An antibody Fv against a viral coil containing protein

How can an antibody grip a surface that mixes acidic, basic and greasy side chains? Burying nonpolar atoms is favorable, but a charge taken out of water needs a partner. That is the problem at this site on a coil containing protein from an unclassified Caudoviricetes virus. Every structure and binding outcome here comes from a model, and none is measured.

Target: MKDLLLVVRPDGEEIRVNLNDTYPNCSFRLVSEAKQKKPRHLDEFIVEHLAFEPQGRVHGDMLIRAFKRAHHTSLSDRDISIALSTALRLRGADKSVVSIKGIKLQGYKGVRLL

Starting design: VH: QVQLKQSDAELVKPGASVKISCKASGYTFNNPAMHWVKQKPEQGLDWIGYINIYRGNTKYNEKFKDKVTLTADKSSSTASMHLNSLTSEDSAVYFCKRYYNLREYWGQGTTLTVSS VL: DILMTQSHKFMSTSVGDRVSITCKASQDIDDDLAWYQQKPGRSPKVLIYSASKRNTGVPDRFTGSGSGTDFTLTISNVQSEDLTDYFCQQDYDDPTTFGVGTKLELK

Predicted starting complex, target first:
């Protein structure tokens, strides 16, 4: 069975994602997470602004600022940070202290802000 | 399977301009960056820049900012590299590169020969 | 720009040998280094990323080591198909830069 994810953008555009291409030799099932405030447009932000590359690096505060510039939200930085951490880890990025231009801050390896 | 297919080799005269294209097929839209790399014999590889095919924003290696313009057409999944004011120093193989599932996928390369 | 130096343009070896290819960065790049293999007329293929992590499908005989400024790609039990070009790449700072390569040849 092919595991396709249908992503529907706010304008109604549909994007099909083949999960087997993203996660080869894996099986997939839907699980419920504990109730957590999820920012609107988080998945859209990830698809349009982030590139998952093995040597990619990004500071967490850069991601929070980029999300807030792209989408209006009343959520706190902490709520946005938690949601980003969950979503990025599911896509293979690792939370880590990362050095960018000599500045070491908490962030992620395996992803880059475009 | 993810594939990047580049346009055919070009033979052009100095001073001309050229467009090299790279078409993505398969499910590659989940990673919007298309990178470009120049390879000259004995000089190694140079990273040229990338384009975000969804937003159209670009990042250039300063070395190429006045030589190269990157564009993309999301509807056709095609990225293009425009080279202007060609000289013999622009003769090289040019590659497009993209990531999917944290894996690198390269186009086959496009050979550009600038000759009088 | 960060300069990546591969001190040997050519290295001679025999099938079955162990060979080490070196790469030196002009500044500390942590572990943000990749090793590529390229066969004539082909596009590059990443072997190692993050200095020591083998890419999927790369044989165990390829090993990356080092951090900071000095990095090594070691090929144990060299095979005939390994007699080709190898180069390193830093992705620590913009622009990403590459070594000029080391060609591994039959002795």
């Amino acid at each position: 069975m092919k595991d396709l994810l249908l992503v529907v953008r706010p304008d109604g555009e549909e994007i099909r994602v083949n999960l087997n291409d993203t996660y080869p030799n894996c099986s997939f099932r839907l699980v419920s997470e504990a109730k957590q405030k999820k920012p609107r447009h988080l998945d859209e932000f990830i698809v349009e602004h982030l590139a998952f590359e093995p040597q990619g690096r990004v500071h967490g505060d850069m991601l929070i600022r980029a999300f807030k510039r792209a989408h209006h939200t009343s959520l706190s930085d902490r709520d946005i940070s938690i949601a980003l951490s969950t979503a990025l880890r599911l896509r293979g990025a690792d939370k880590s202290v990362v050095s960018i231009k000599g500045i070491k801050l908490q962030g992620y390896k395996g992803v880059r802000l475009l | 399977q993810v594939q990047l297919k580049q346009s055919d080799a070009e033979l052009v005269k100095p001073g001309a301009s050229v467009k090299i294209s790279c078409k993505a097929s398969g499910y590659t839209f989940n990673n919007p960056a298309m990178h470009w790399v120049k390879q000259k014999p004995e000089q190694g590889l140079d990273w040229i820049g990338y384009i975000n095919i969804y937003r159209g924003n670009t990042k250039y290696n300063e070395k190429f900012k006045d030589k190269v313009t990157l564009t993309a057409d999301k509807s056709s999944s095609t990225a293009s590299m425009h080279l202007n004011s060609l000289t013999s120093e622009d003769s090289a193989v040019y590659f497009c590169k993209r990531y999917y599932n944290l894996r690198e996928y390269w186009g086959q390369g496009t050979t550009l020969t600038v000759s009088s | 720009d960060i300069l990546m130096t591969q001190s040997h343009k050519f290295m001679s070896t025999s099938v079955g040998d162990r060979v080490s290819i070196t790469c030196k960065a002009s500044q500390d790049i942590d572990d943000d280094l990749a090793w590529y293999q390229q066969k004539p007329g082909r596009s590059p293929k990443v072997l190692i990323y993050s200095a020591s992590k083998r890419n999927t499908g790369v044989p165990d005989r390829f090993t990356g080591s080092g951090s900071g400024t000095d990095f090594t790609l070691t090929i144990s039990n060299v095979q005939s198909e390994d007699l080709t070009d190898y180069f390193c790449q830093q992705d620590y700072d913009d622009p990403t830069t590459f070594g000029v390569g080391t060609k591994l040849e039959l002795k």

H: and L: mark the antibody's heavy and light chains, each numbered sequentially; unprefixed residues are the target's. Each mutant is made from the incumbent, the best design so far, and compared with it. Edits carry forward only when a mutant takes its place.

1. Q: What do Y to V at position H:27 and Y to A at L:49 do? A: Predicted binding is reduced. The framework residue L:Y49 rests against P54 and Q55, which alanine hardly reaches, and the L:L33 backbone loses its hydrogen bond to Q55. Since H:Y27 only grazes D21, the missing light-chain ring is the likelier cause.

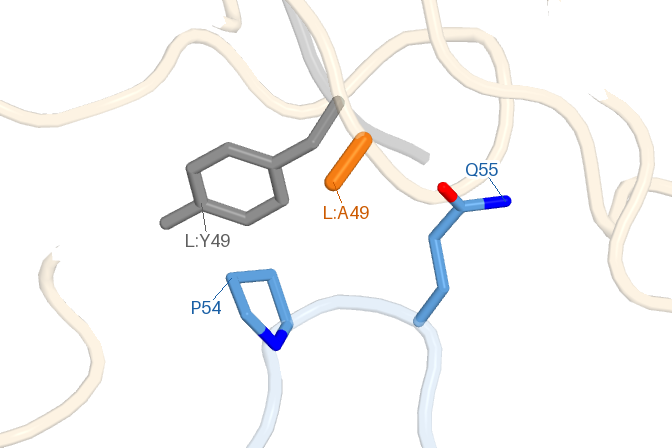
Y to A at L:49 near P54 and Q55, with the old side chain gray, the new one orange and target residues blue. Throughout, dashed lines are the polar contacts of just the one model drawn; the description keeps to bonds found in a majority of the models.

2. Q: How about Y to F at H:54, N to R at H:57 and Y to M at L:49? A: The mutant scores far below the incumbent. The original tyrosines cover V47 and E48 (H:54) and P54 and Q55 (L:49), while H:N57 brushes L114. The model cannot place the mutant reliably, so no new contacts explain the drop.

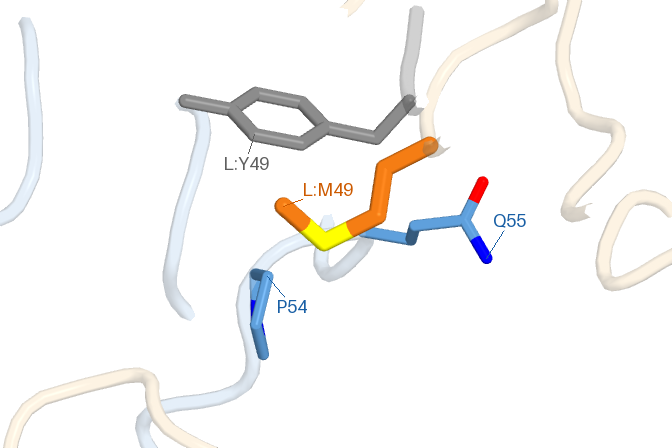
Y to M at L:49, with P54 and Q55.

3. Q: What follows from N to D at H:31, L to Y at H:102 and D to Q at L:31? A: Predicted binding is essentially unchanged, and the incumbent stays. In CDR-H3, H:Y102 keeps leucine's contacts with F52, E53 and P54 and adds hydrogen bonds to the backbone of R91, A93 and G110. However, L:Q31 forfeits salt bridges to R57 and K109, and H:D31 puts negative charge near E53. Gains and losses may cancel.

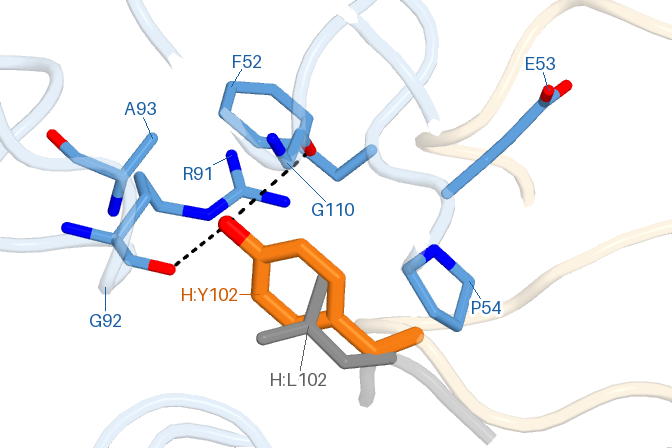
L to Y at H:102, with F52, E53, P54, R91, A93 and G110.

4. Q: And N to T at H:30 with D to L at L:32? A: Predicted binding is improved, giving a new incumbent. In CDR-L1, leucine gives up a salt bridge to R57 but still lies against it, plausibly suiting the hydrocarbon part of arginine. L:D91 trades its R112 salt bridge for a hydrogen bond to Q55. H:30 has little contact either way.

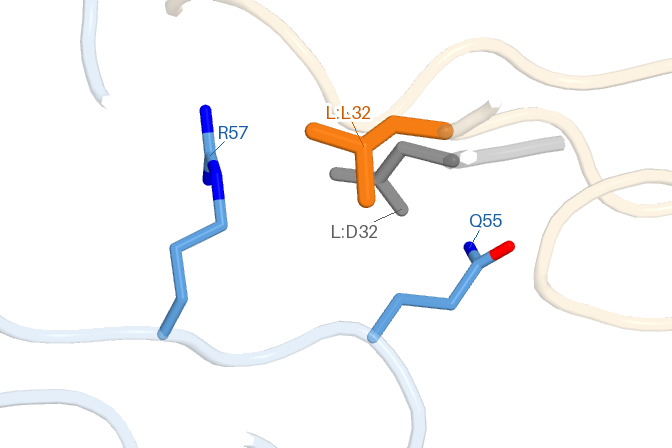
D to L at L:32, with Q55 and R57.

5. Q: What comes of A to V at H:33 and N to D at H:52? A: This mutant scores below the incumbent. H:33 meets L114 as either residue, but H:52, in CDR-H2, loses its hydrogen bond to the E48 backbone and most of its contact with L114. A likely reason is that aspartate, unlike asparagine, has no side-chain hydrogen to offer a carbonyl.

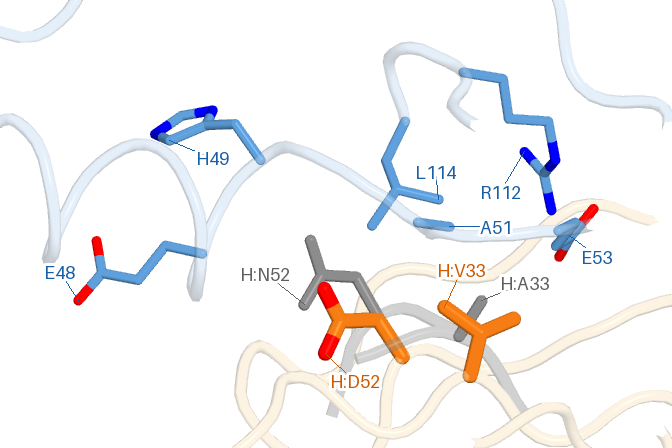
A to V at H:33 and N to D at H:52, with E48 and L114.

6. Q: How do R to L at H:55, D to H at L:30 and D to G at L:91 fare? A: Predicted binding is greatly reduced. Glycine in CDR-L3 surrenders aspartate's packing and hydrogen bond with Q55, and L:Y49 also leaves Q55. H:55 keeps H49 but loses E48, while L:30 only skims S99 before and after. Uncovering Q55 may be the main cost.

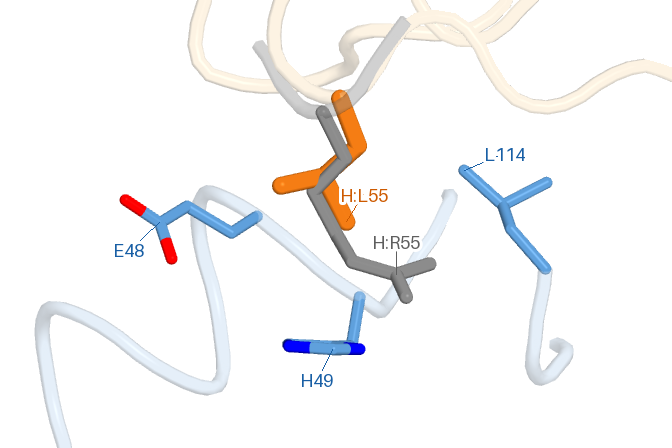
R to L at H:55, with E48, H49 and L114.

7. Q: What happens with N to A at H:31, R to S at H:55 and Y to D at L:49? A: The mutant scores far below the incumbent. The edits remove side chains that meet A51 and F52, E48 and H49, and P54 and Q55, respectively. An acid seems a poor cover for proline, but without a dependable modelled complex that remains a guess.

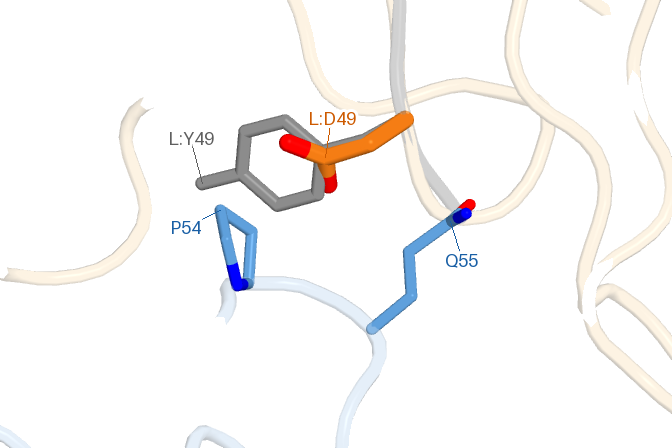
Y to D at L:49, laid onto the earlier design's pose, with P54 and Q55.

8. Q: What about N to F at H:31 and A to L at L:34? A: Predicted binding is sharply reduced. H:F31 loses asparagine's contact with A51 and its hydrogen bond to the F52 backbone. L:L34 presses on Q55, which alanine only brushes, and the hydrogen bond from L:D91 to Q55 disappears. The extra bulk may crowd this glutamine.

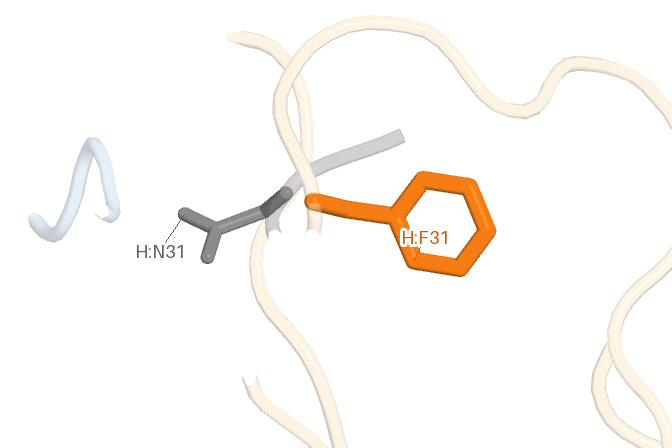
N to F at H:31, with the old binder laid onto the new pose and no target residue close enough to draw.

9. Q: Where do N to R at H:31, N to S at H:57 and S to N at L:50 lead? A: The mutant scores about level with the incumbent, which remains. H:31 again lets go of A51 and F52, and H:57 loses its faint contact with L114. In CDR-L2, L:N50 keeps the backbone hydrogen bond to Q55 and adds a bond to the P54 backbone. Either that compensates, or H:N31 matters little.

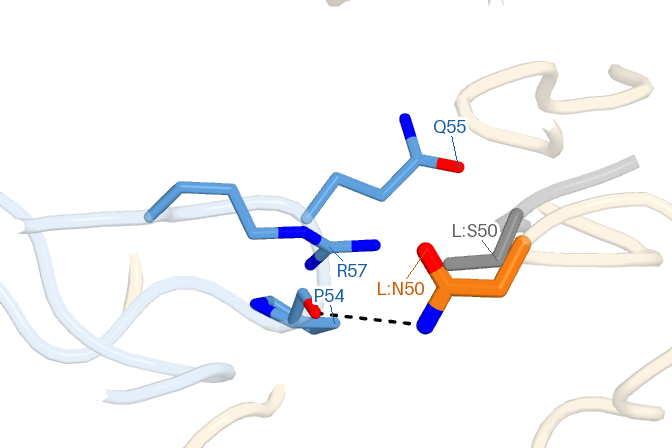
S to N at L:50, with P54, Q55 and R57.

10. Q: What results from Y to N at H:99, Y to L at L:49 and Y to W at L:92? A: Predicted binding is reduced by a wide margin. H:99 keeps E53 but loses P54, and L:92 exchanges a backbone hydrogen bond to R57 for packing against S99. L:L49 still reaches P54 and Q55. Proline stacks well on aromatic rings, so removing the tyrosines around P54 is plausibly costly.

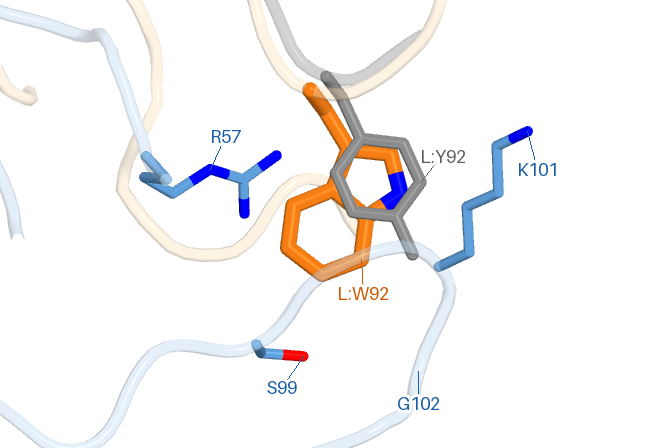
Y to W at L:92, with R57, S99, K101 and G102.

11. Q: What is the effect of L to D at L:32 and S to M at L:50? A: The mutant scores below the incumbent. Aspartate regains the R57 salt bridge, and methionine adds packing against Q55 and K109, but L:D91 loses its hold on Q55. This fits a preference for leucine at L:32, although methionine could share the blame.

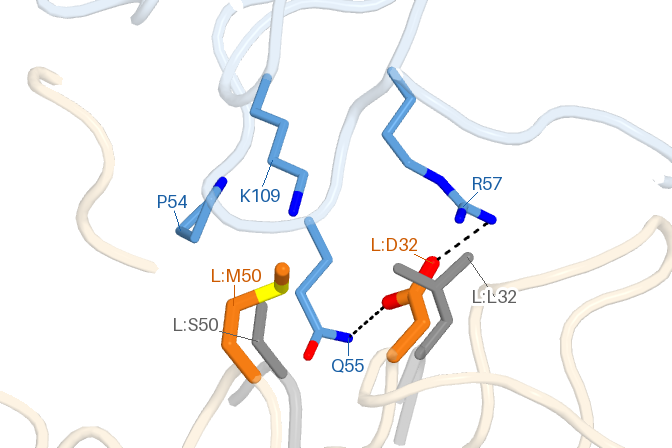
S to M at L:50 and L to D at L:32, with Q55, R57 and K109.

12. Q: How does A to V at H:33 do alongside D to E at L:30? A: Predicted binding is improved, and this becomes the incumbent. Where aspartate only skims S99, the longer glutamate hydrogen bonds to it and forms a salt bridge with R57. H:V33 stays on L114, and H:N52 gains a bond to the V47 backbone. Valine's presence here suggests that H:D52 was the trouble in mutant 5.

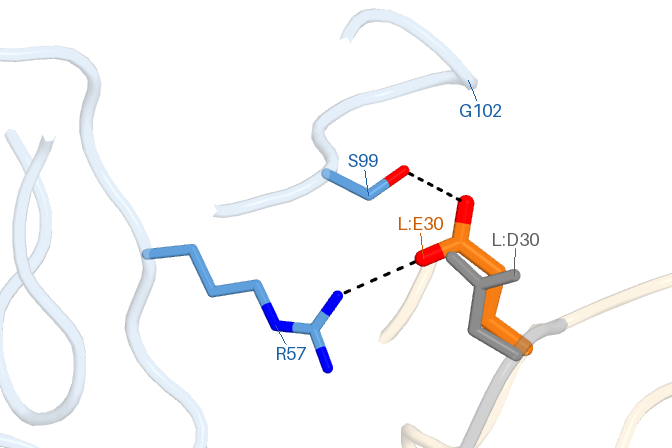
D to E at L:30, with R57, S99 and G102.

13. Q: What of Y to E at H:99 with L to Y at H:102? A: The mutant scores far below the incumbent. H:E99 loses P54 and sets an acid against E53, whose hydrogen bond with H:H35 vanishes. H:Y102 keeps leucine's packing, adds bonds to the target backbone and was tolerated in mutant 3, so suspicion falls on the glutamate.

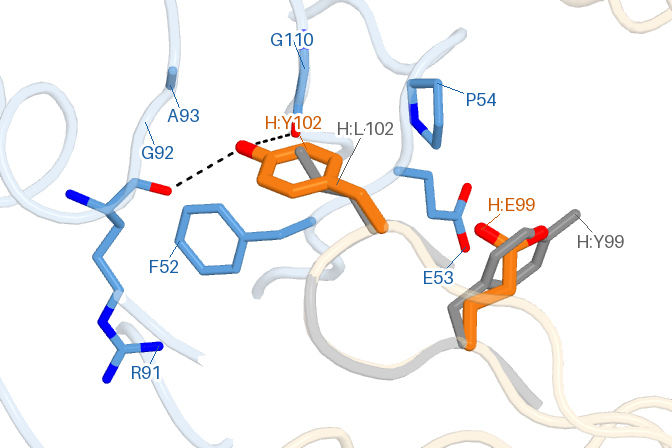
L to Y at H:102 and Y to E at H:99, with the old binder laid onto the new pose, near E53, P54, R91 and G110.

14. Q: How do T to N at H:30, E to W at L:30 and L to D at L:32 turn out? A: Predicted binding is heavily reduced. The edits remove the glutamate that links R57 and S99, the leucine over Q55 and R57, and a threonine that grazes F52. The light-chain changes seem the likelier cause, but the mutant's placement is too uncertain to tell.

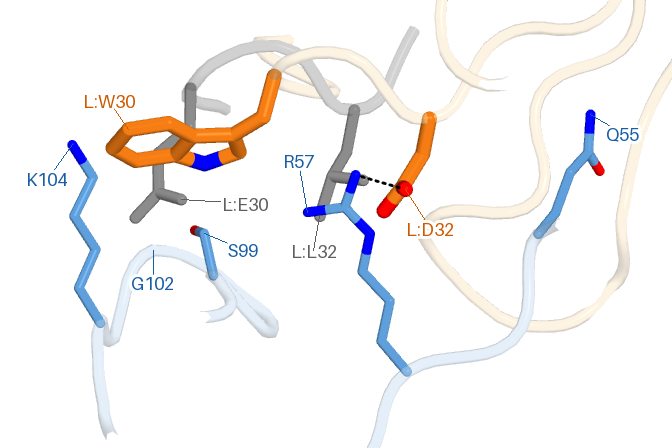
E to W at L:30 and L to D at L:32, with Q55, R57 and S99.

15. Q: What do N to D at H:31, D to A at L:91 and T to Y at L:96 bring? A: The mutant scores above the incumbent and replaces it. L:A91 removes an acid close to E53 yet still packs against Q55, as glycine in mutant 6 does not. L:Y96 newly brushes R112, and H:D31 gives up the F52 hydrogen bond. Relief of repulsion is a plausible reason, though no edit is isolated.

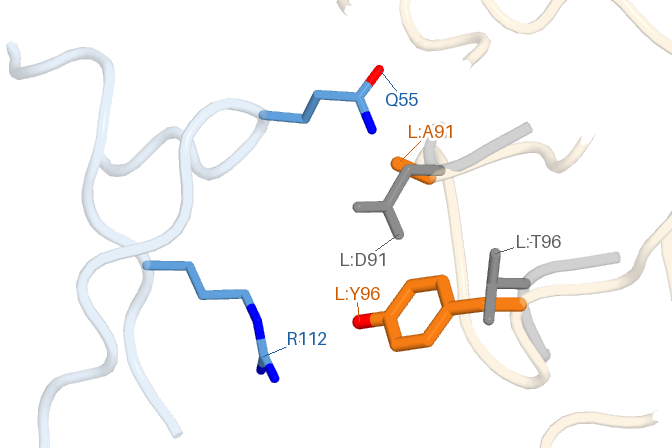
D to A at L:91 and T to Y at L:96, with Q55 and R112.

16. Q: And D to G at H:31, Y to H at H:100 and E to L at L:30? A: Predicted binding is reduced. Leucine cannot reproduce glutamate's salt bridge to R57 or its hydrogen bonds to S99 and the G102 backbone, and CDR-L3 loses its packing against K101. The heavy-chain edits shed only marginal contacts, which points toward L:30.

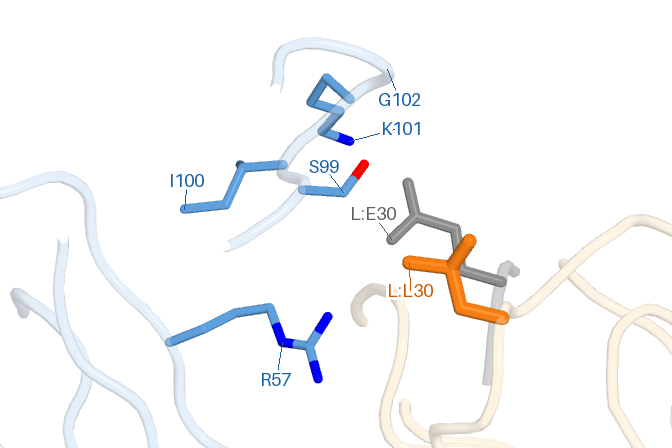
E to L at L:30, with R57, S99, K101 and G102.

17. Q: What follows from A to V at L:34 and D to N at L:93? A: This mutant scores far below the incumbent. Neutral L:N93 loses the salt bridge and packing with K101. L:V34 moves against Q55, while L:Y49 and the L:S50 backbone lose their hold on it. That resembles the possible crowding in mutant 8, and both edits may hurt.

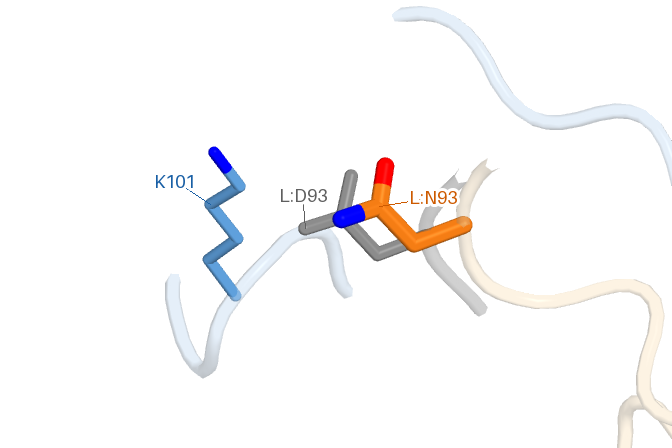
D to N at L:93, with K101.

18. Q: How do I to L at H:53, R to T at H:55 and L to V at L:33 fare? A: Predicted binding is improved, making this the incumbent. H:T55 keeps E48 but drops the hydrogen bond to H49, L:33 loses its backbone bond to Q55, and H:53 has no steady contact as either residue. These changes do not explain the gain. It may come indirectly, since R91 now forms a salt bridge with H:D31 and a hydrogen bond with the H:T30 backbone.

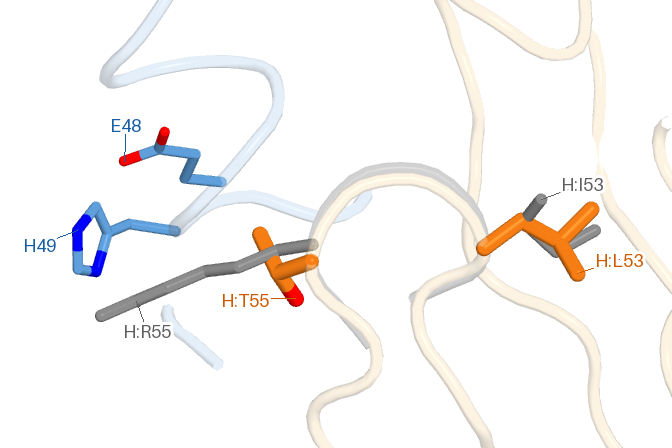
R to T at H:55 and I to L at H:53, with E48 and H49.

Mutant 18 is the overall best, combining the edits of mutants 4, 12, 15 and 18. Its interface is confidently modelled, and it scores far above the starting design.

Final design: VH: QVQLKQSDAELVKPGASVKISCKASGYTFTDPVMHWVKQKPEQGLDWIGYINLYTGNTKYNEKFKDKVTLTADKSSSTASMHLNSLTSEDSAVYFCKRYYNLREYWGQGTTLTVSS VL: DILMTQSHKFMSTSVGDRVSITCKASQDIEDLVAWYQQKPGRSPKVLIYSASKRNTGVPDRFTGSGSGTDFTLTISNVQSEDLTDYFCQQAYDDPYTFGVGTKLELK

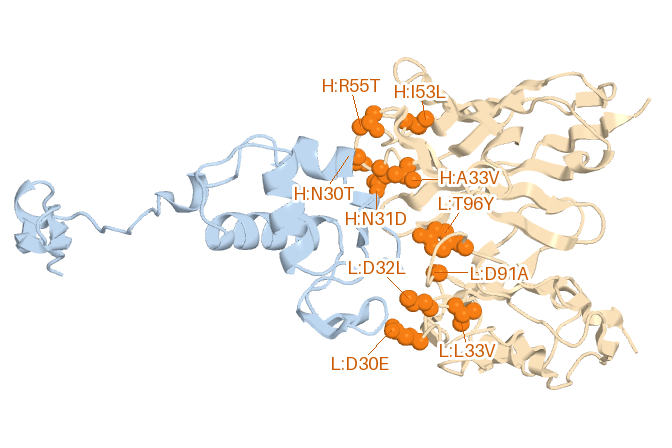
The whole final complex, with the target pale blue, the binder pale orange and side chains that differ from the start as orange spheres.

So what does this target want? Because the edits come in groups, preferences at single positions are inferences. The predictions favor close packing over the loop from E53 to R57: tyrosines at H:99 and L:49 around P54, leucine or tyrosine at H:102, leucine at L:32, and small alanines at L:34 and L:91 beside Q55. They favor acids that reach the surrounding bases, with L:E30 and L:D31 on R57, L:D93 on K101 and H:D31 on R91. Hydrogen-bonding side chains fit at H:35, facing E53, and at H:52, facing the backbone around V47. H:Y54 covers V47 and E48, while H:V33 and H:Y50 cover L114.

The predictions disfavor acids at H:99 and L:91 near E53, aspartate at H:52, added bulk at L:34, glycine at L:91, and giving up the tyrosine at L:49 or the acids at L:30 and L:93.